The surface that the binder covered on this Puniceicoccales 3'-5' exonuclease consisted mainly of two loops, each presenting nonpolar side chains among lysines and arginines. The binder was a three-helix miniprotein of 71 residues. All structures and binding outcomes here were computational predictions, and none was measured.

Target sequence: MSPAIKITKEEINDLPLNAYEGPITIVDDDEKLAKALKELRKEKILGFDTESRPSFKKGQNYPASLIQLGGEHHIWLFQISNFASLDALWEILADEEIIKAGVAIADDIKKLQELQDFTPGGFVEIATLSTQAGILNTGLRSLAALLLGFRISKRAQVSNWAKNTLTDIQIQYAATDAWVSRELYLHMQQLSQRAAARAKTASS

Starting binder: MTIEELQDRAIDLFALLIDYAEETGDYELEDRLFDMFDDLADRVDENDGNASEIFREAIRELEAIFERSRR

Predicted structure:
């Protein structure tokens, strides 16, 4: 059975609130970066998101302040202005063997390329997958509600992500977005596998 | 106040009020606050020379909402 084609704001607001409750590491120096990279290379599928200080002027965007990478059992939040070099982290972003899945990620990738250019590898736009499955919603929060059955907080969405110390609300918000992005990718992958299996049976 | 200080004050007020709106389940206020943020960004972008006045007006409006929510 196909999932519902769309969900309304009113339906979303009636769902239970959920958030990521597992381990989170704030990667804010080169030593923590090196440790995180060892663990990241063991992952095959990462949820991906970025955060920036809000801008009030079109055509002027602040650089990305935070990269979220959500693994199977752990979320890493990288405060990237603290690193002496972006090379090793960017190798993860360029690695086509590691999936980085997110929603509306084209602008995120562009912002990261402005910091240091790279050829993106393994990035997957979840909204493309959901549209191919006949789902009209394309946003992270609506897809989480429709496909995962819960809503997620908008607290901290408008906040200063460039500060040296993130608040607990910012940490929870950023980790939850990466976690949900990974969960949505896995859900879409299962739907695709089930659709392919049905097509083979019908044609045989 | 500098333009940067006004901008930061506005961001802090939006964050405070959005937090309050979600905590109390006031989704109408939450939606209004996000619409206000988008409108502020558009107005500042369209009226570069008046940005300080536009931020001051937005801050007063946000402060009025905050005062009403305390009651």
């Amino acid at each position: 059975m196909s999932p519902a084609i769309k969900i309304t704001k009113e339906e979303i607001n009636d769902l239970p609130l959920n958030a990521y409750e597992g381990p989170i590491t704030i990667v804010d120096d080169d030593e923590k970066l090196a440790k995180a990279l060892k663990e990241l290379r063991k992952e095959k599928i990462l949820g991906f998101d970025t955060e920036s200080r809000p801008s009030f002027k079109k055509g002027q965007n602040y650089p990305a302040s935070l990269i979220q990478l959500g693994g199977e059992h752990h979320i890493w939040l990288f405060q990237i202005s603290n690193f002496a070099s972006l090379d090793a982290l960017w190798e993860i972003l360029a690695d086509e063997e590691i999936i980085k899945a997110g929603v509306a990620i084209a602008d995120d990738i562009k912002k990261l390329q402005e910091l240091q250019d790279f050829t993106p590898g393994g990035f997957v736009e979840i909204a493309t997958l959901s549209t191919q499955a006949g789902i009209l919603n394309t946003g992270l929060r609506s897809l989480a509600a429709l496909l995962l059955g819960f809503r997620i907080s908008k607290r901290a969405q408008v906040s200063n992500w460039a500060k040296n110390t993130l608040t607990d609300i910012q940490i929870q918000y950023a980790a939850t977005d990466a976690w949900v992005s990974r969960e949505l990718y896995l859900h879409m992958q299962q739907l695709s596998q089930r659709a392919a299996a049905r097509a083979k049976t019908a044609s045989s | 106040m500098t333009i940067e200080e006004l901008q930061d004050r506005a961001i802090d007020l939006f964050a405070l009020l959005i937090d309050y709106a979600e905590e109390t389940g006031d989704y109408e206020l939450e939606d209004r606050l996000f619409d206000m943020f988008d409108d502020l960004a558009d107005r500042v972008d369209e009226n570069d020379g008046n940005a300080s006045e536009i931020f001051r007006e937005a801050i007063r409006e946000l402060e009025a909402i905050f005062e009403r929510s305390r009651r």

In the starting model, binder I11 and F37 bridged the loops, one bearing target P54 and F56, the other target V158 and S159. Acidic binder residues paired with the surrounding positive charges. Each candidate was built from, and compared with, the best design so far, called the current lead. Residues below belong to the binder unless marked as the target's.

The first candidate, E22→T + F34→G, made the modelled interface deteriorate sharply. E22 had hydrogen-bonded to target S153 and the backbone of target K154, while F34 had rested against target K154, Q157 and V158. The altered binder could not be placed reliably, so its contacts were unknown, but it had probably lost two supports on the same loop.

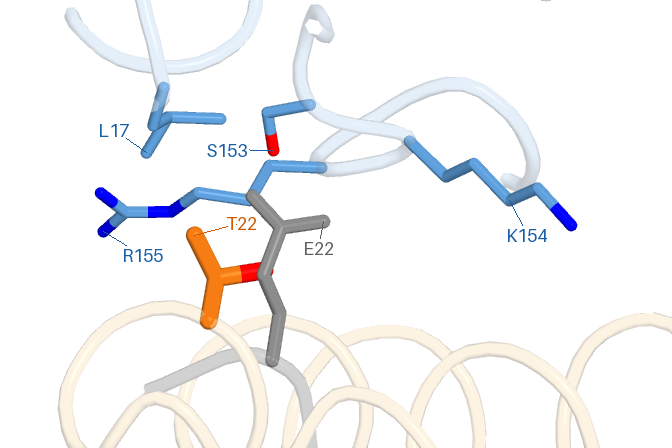
E22→T near target S153, K154 and R155, with the old side chain gray, the new one orange and target residues blue. Each close-up shows one of several predicted models, with close polar atoms joined by dashes; the description keeps to bonds found in a majority of the models.

With I11→A + A15→L, the modelled interface also deteriorated severely, again leaving no dependable pose. I11 had contacted target P54, F56 and S159, whereas A15 had only grazed target V158. Shrinking the first side chain may have left a cavity, and enlarging the second may have crowded the loop.

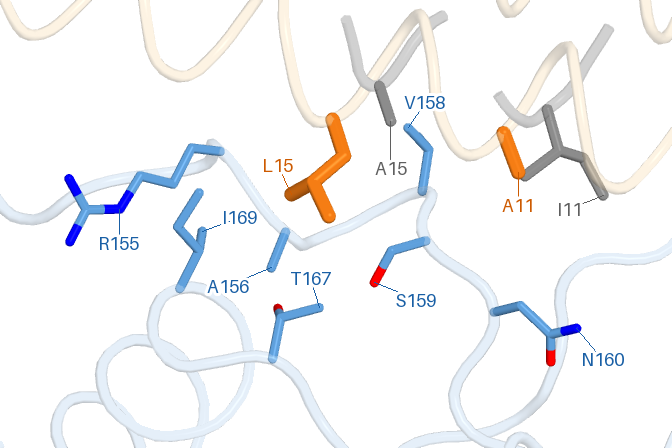
I11→A + A15→L near target R155, A156, V158 and S159.

I3→E + Y27→F improved the modelled interface. I3 had lacked a stable partner, but E3 formed a salt bridge with target K57. F27 gave up the tyrosine's hydrogen bond to target R151 while keeping its ring against target N13 and R151. Elsewhere, E4 gained contact with target R53, and V44 with target K57. The added charge pair plausibly helped, although neither change was tested alone. This candidate became the current lead.

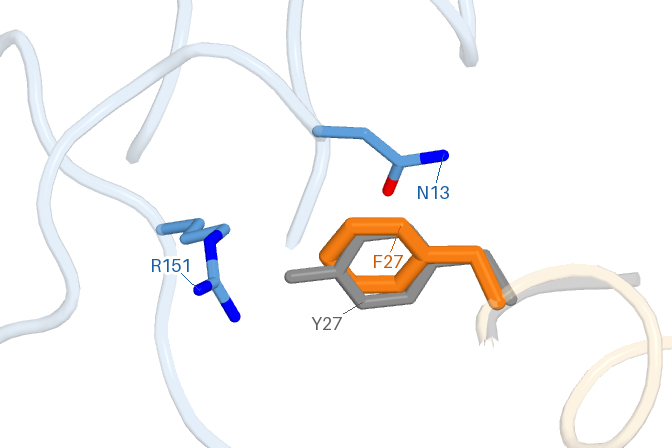
Y27→F beside target N13 and R151.

F34→V + L40→I brought a large deterioration in the modelled interface. The short valine only brushed target K154, where the phenylalanine had also reached target Q157 and V158. I40 met target F56, as leucine had. New contacts from I18, E30 and D31 to target K154 apparently could not make up for the missing ring and for salt bridges lost elsewhere.

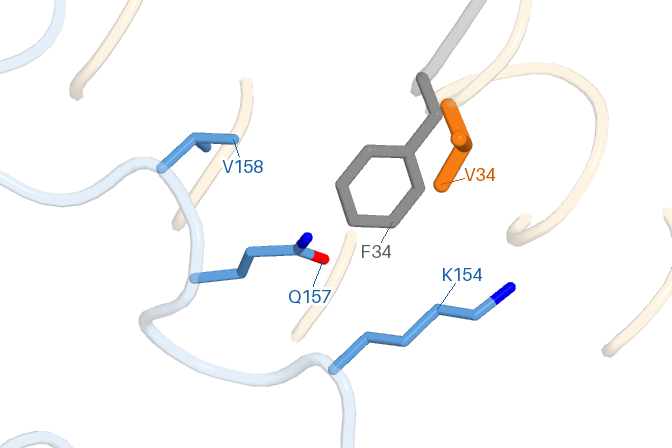
F34→V beside target K154, Q157 and V158.

The next candidate carried E23→D + A41→K, and the modelled interface improved. Position 23 kept its salt bridge to target R155, and position 41 still lay against target F56. Lysine's long hydrocarbon stem can cover more of a ring than alanine can, but the unchanged partners offered no clear explanation. Both changes were carried forward.

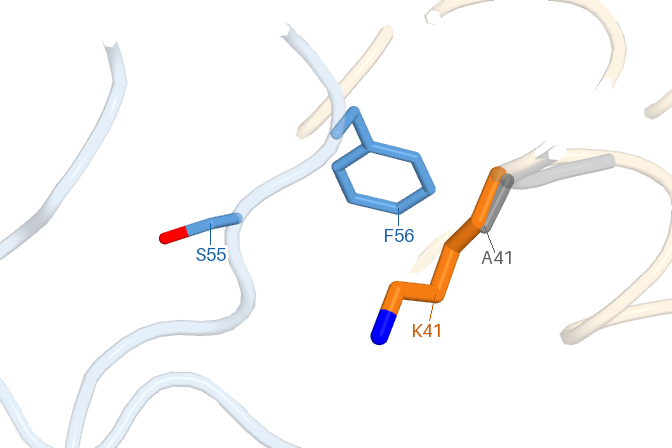
A41→K beside target S55 and F56.

Under F34→M + L40→I, the modelled interface deteriorated greatly. Methionine made only glancing contact with target K154 and Q157, and both it and I18 lost target V158. I40 stayed against target F56. Neither a branched nor a flexible side chain seemed to replace the flat ring at 34, though both had come with L40→I, which could share the blame.

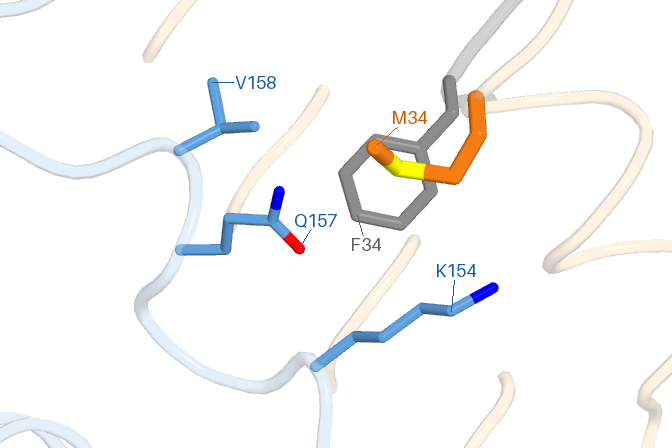
F34→M beside target K154, Q157 and V158.

D23→G + A51→L caused a steep deterioration of the modelled interface. Glycine removed the salt bridge to target R155, while L51 made fuller contact with target K57 than alanine had. F37 also slipped off target P54. The missing charge, perhaps compounded by glycine's tendency to loosen helices, may have outweighed the added packing.

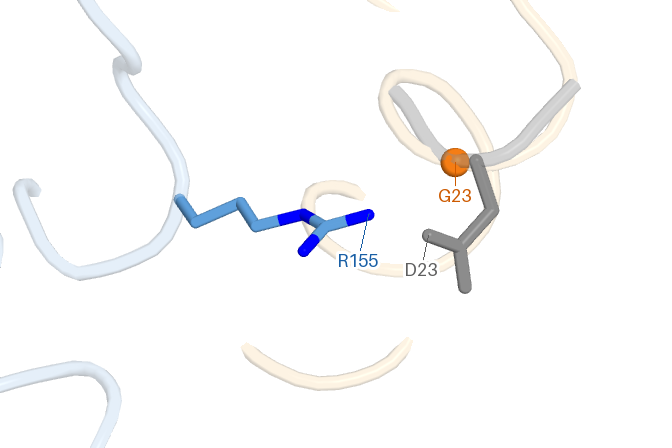
D23→G beside target R155.

After A15→R + D23→R, the modelled interface deteriorated just as decidedly. R15 reached target S159, but R23 found no lasting partner, and F37 again lost target P54. Arginine at 23 would be expected to repel target R155. Together with the glycine result, this suggested a preference for an acid there, although bulk at 15 may also have hurt.

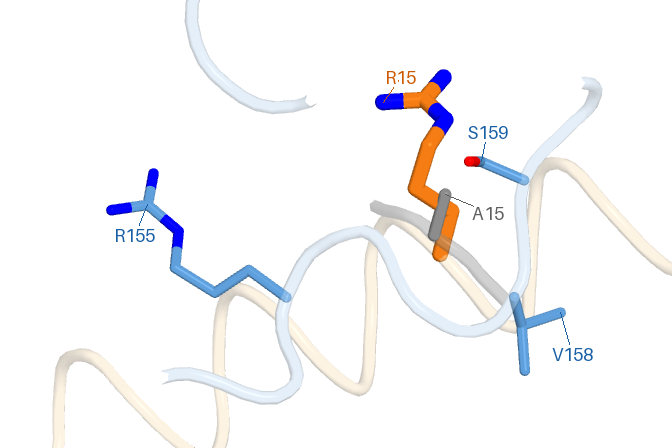
A15→R near target R155, V158 and S159.

F14→Y + F27→G made the modelled interface deteriorate. Y14 settled against target V158, which F14 had only skimmed in the current lead, but G27 lost the packing against target N13 and R151. Both tyrosine and phenylalanine had supplied that packing, so the absence of a ring at 27 was a likely cause.

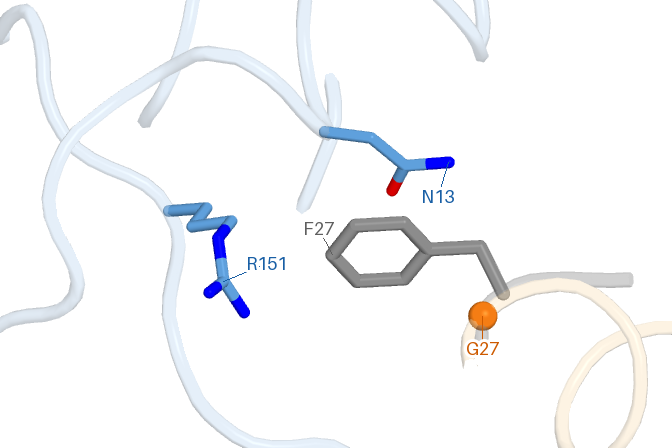
F27→G near target N13 and R151.

With L33→T + D45→S, the modelled interface improved. Neither residue at 33 contacted the target consistently. D45 had hydrogen-bonded to the backbone of target K58, whereas S45 bonded through its own backbone to that of target F56. D19 also gained a backbone hydrogen bond to target R155. The smaller serine may have let helix and loop fit more closely, though an indirect effect of T33 remained possible. Both changes entered the current lead.

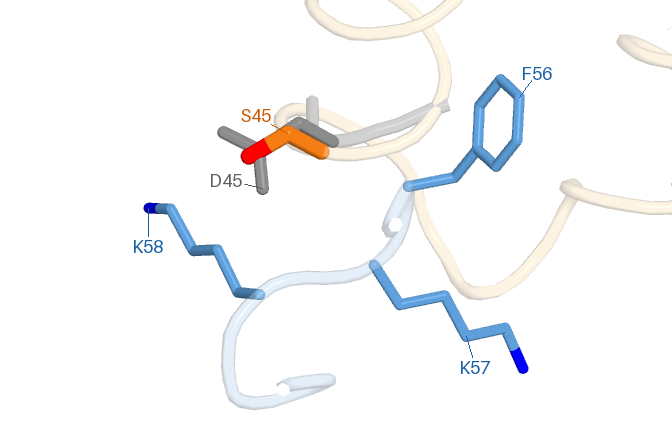
D45→S beside target F56, K57 and K58.

The pairing E4→Q + F37→H led the modelled interface to deteriorate. Neutral Q4 lost the salt bridge to target R53. H37 retained target F56 and V158 but no longer reached target P54, and I11 and I18 lost their packing against target V158. Either the missing charge or the smaller, more polar ring could have been responsible.

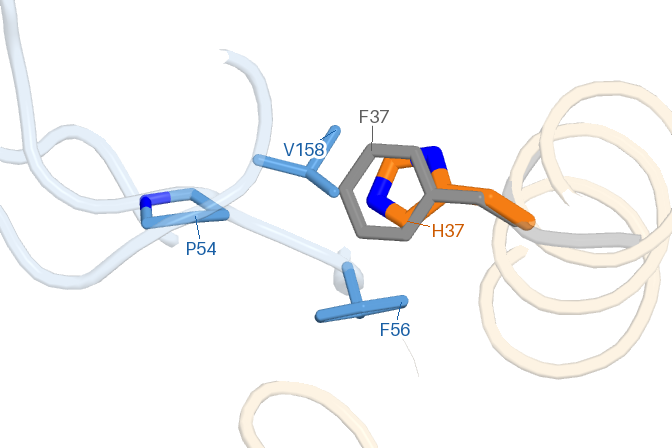
F37→H among target P54, F56 and V158.

For A15→Q + L62→F, the result was likewise a deterioration of the modelled interface. Q15 lay against target S159, while I11 lost both that residue and target V158, as though the glutamine had displaced it. Position 62 had no regular target contact before or after, so any effect there was presumably on the binder's own fold.

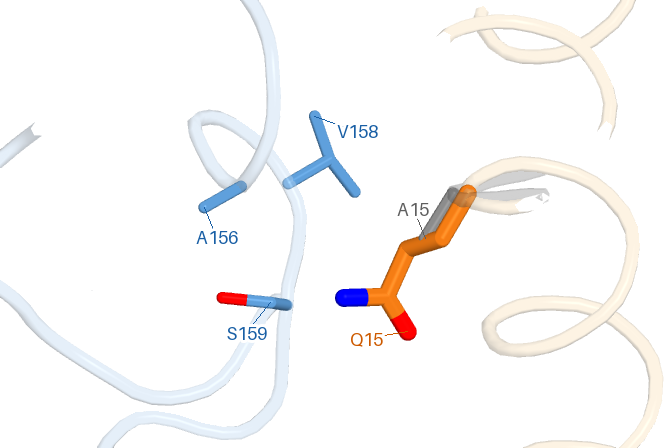
A15→Q near target A156, V158 and S159.

When A15→Q + F37→H were combined, the modelled interface deteriorated. This time Q15 hydrogen-bonded to the backbone of target R155, and H37 again fell short of target P54. I11 and I18 both lost target V158, suggesting that the new polar contact was a poor exchange for nonpolar packing.

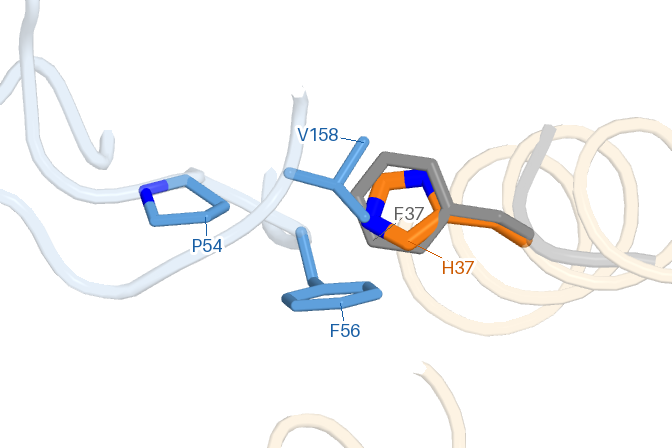
F37→H beside target P54, F56 and V158.

E4→Q + A15→Q also made the modelled interface deteriorate. Q4 gave up the salt bridge to target R53, Q15 leaned on target S159, and I11 and I18 again parted from target V158. Every pairing of E4→Q, A15→Q and F37→H had now fared worse, so no single one of them explained all three results.

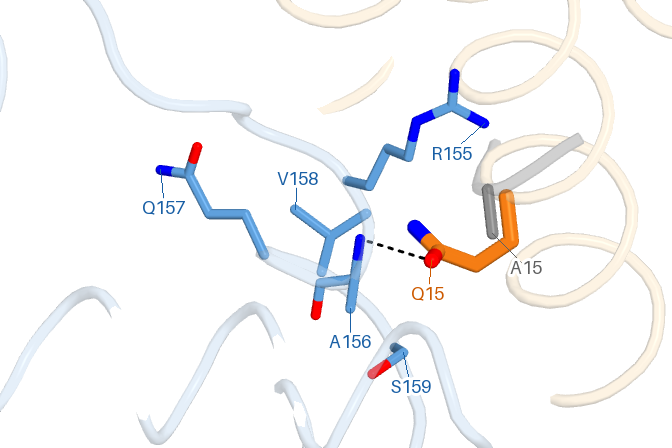
A15→Q along the target loop from R155 to S159.

I18→E + D48→T produced a deterioration in the modelled interface. E18 stayed against target V158 and added hydrogen bonds to the backbone of target A156 and V158, while T48 kept contact with target K57. However, D19 and E22 lost hydrogen bonds to target R155 and K154, respectively. Those losses, and the cost of drawing a carboxylate out of water, may have exceeded the gains.

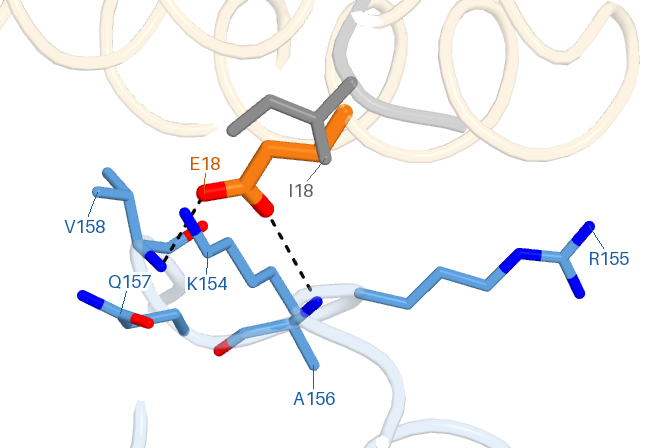
I18→E along the target loop from K154 to V158.

The best design overall was therefore the tenth candidate, which combined I3→E + Y27→F, E23→D + A41→K and L33→T + D45→S. Its modelled interface was greatly improved over the start and was predicted with confidence.

Final binder: MTEEELQDRAIDLFALLIDYAEDTGDFELEDRTFDMFDDLKDRVSENDGNASEIFREAIRELEAIFERSRR

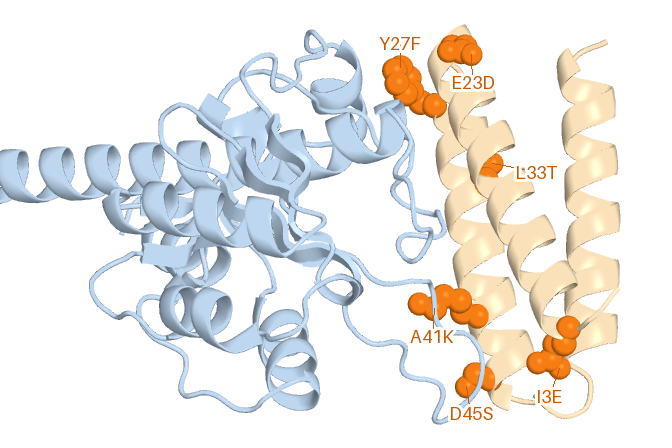
The final complex, with the target pale blue, the binder pale orange and side chains that differ from the start as orange spheres.

Against this target, the predictions favored a nonpolar centre with an acidic rim, although paired changes left each position's role an inference. The centre used aliphatic I11 and I18 and aromatic F34 and F37 to cover target P54, F56 and V158, with L40, K41, V44 and F55 also surrounding target F56. A ring at 27 covered target N13 and R151, and a small serine at 45 accompanied a bond between the two backbones. At the rim, E3 paired with target K57, E4 and D8 with target R53, D31 with target K9, and D19, E22 and D23 with target R155.

The predictions disfavored candidates that shrank I11, removed the ring at 27 or 34, made 18 or 37 more polar, enlarged A15, or gave up the acid at 4, 22 or 23. They favored keeping the central packing intact while matching the positive charges around it.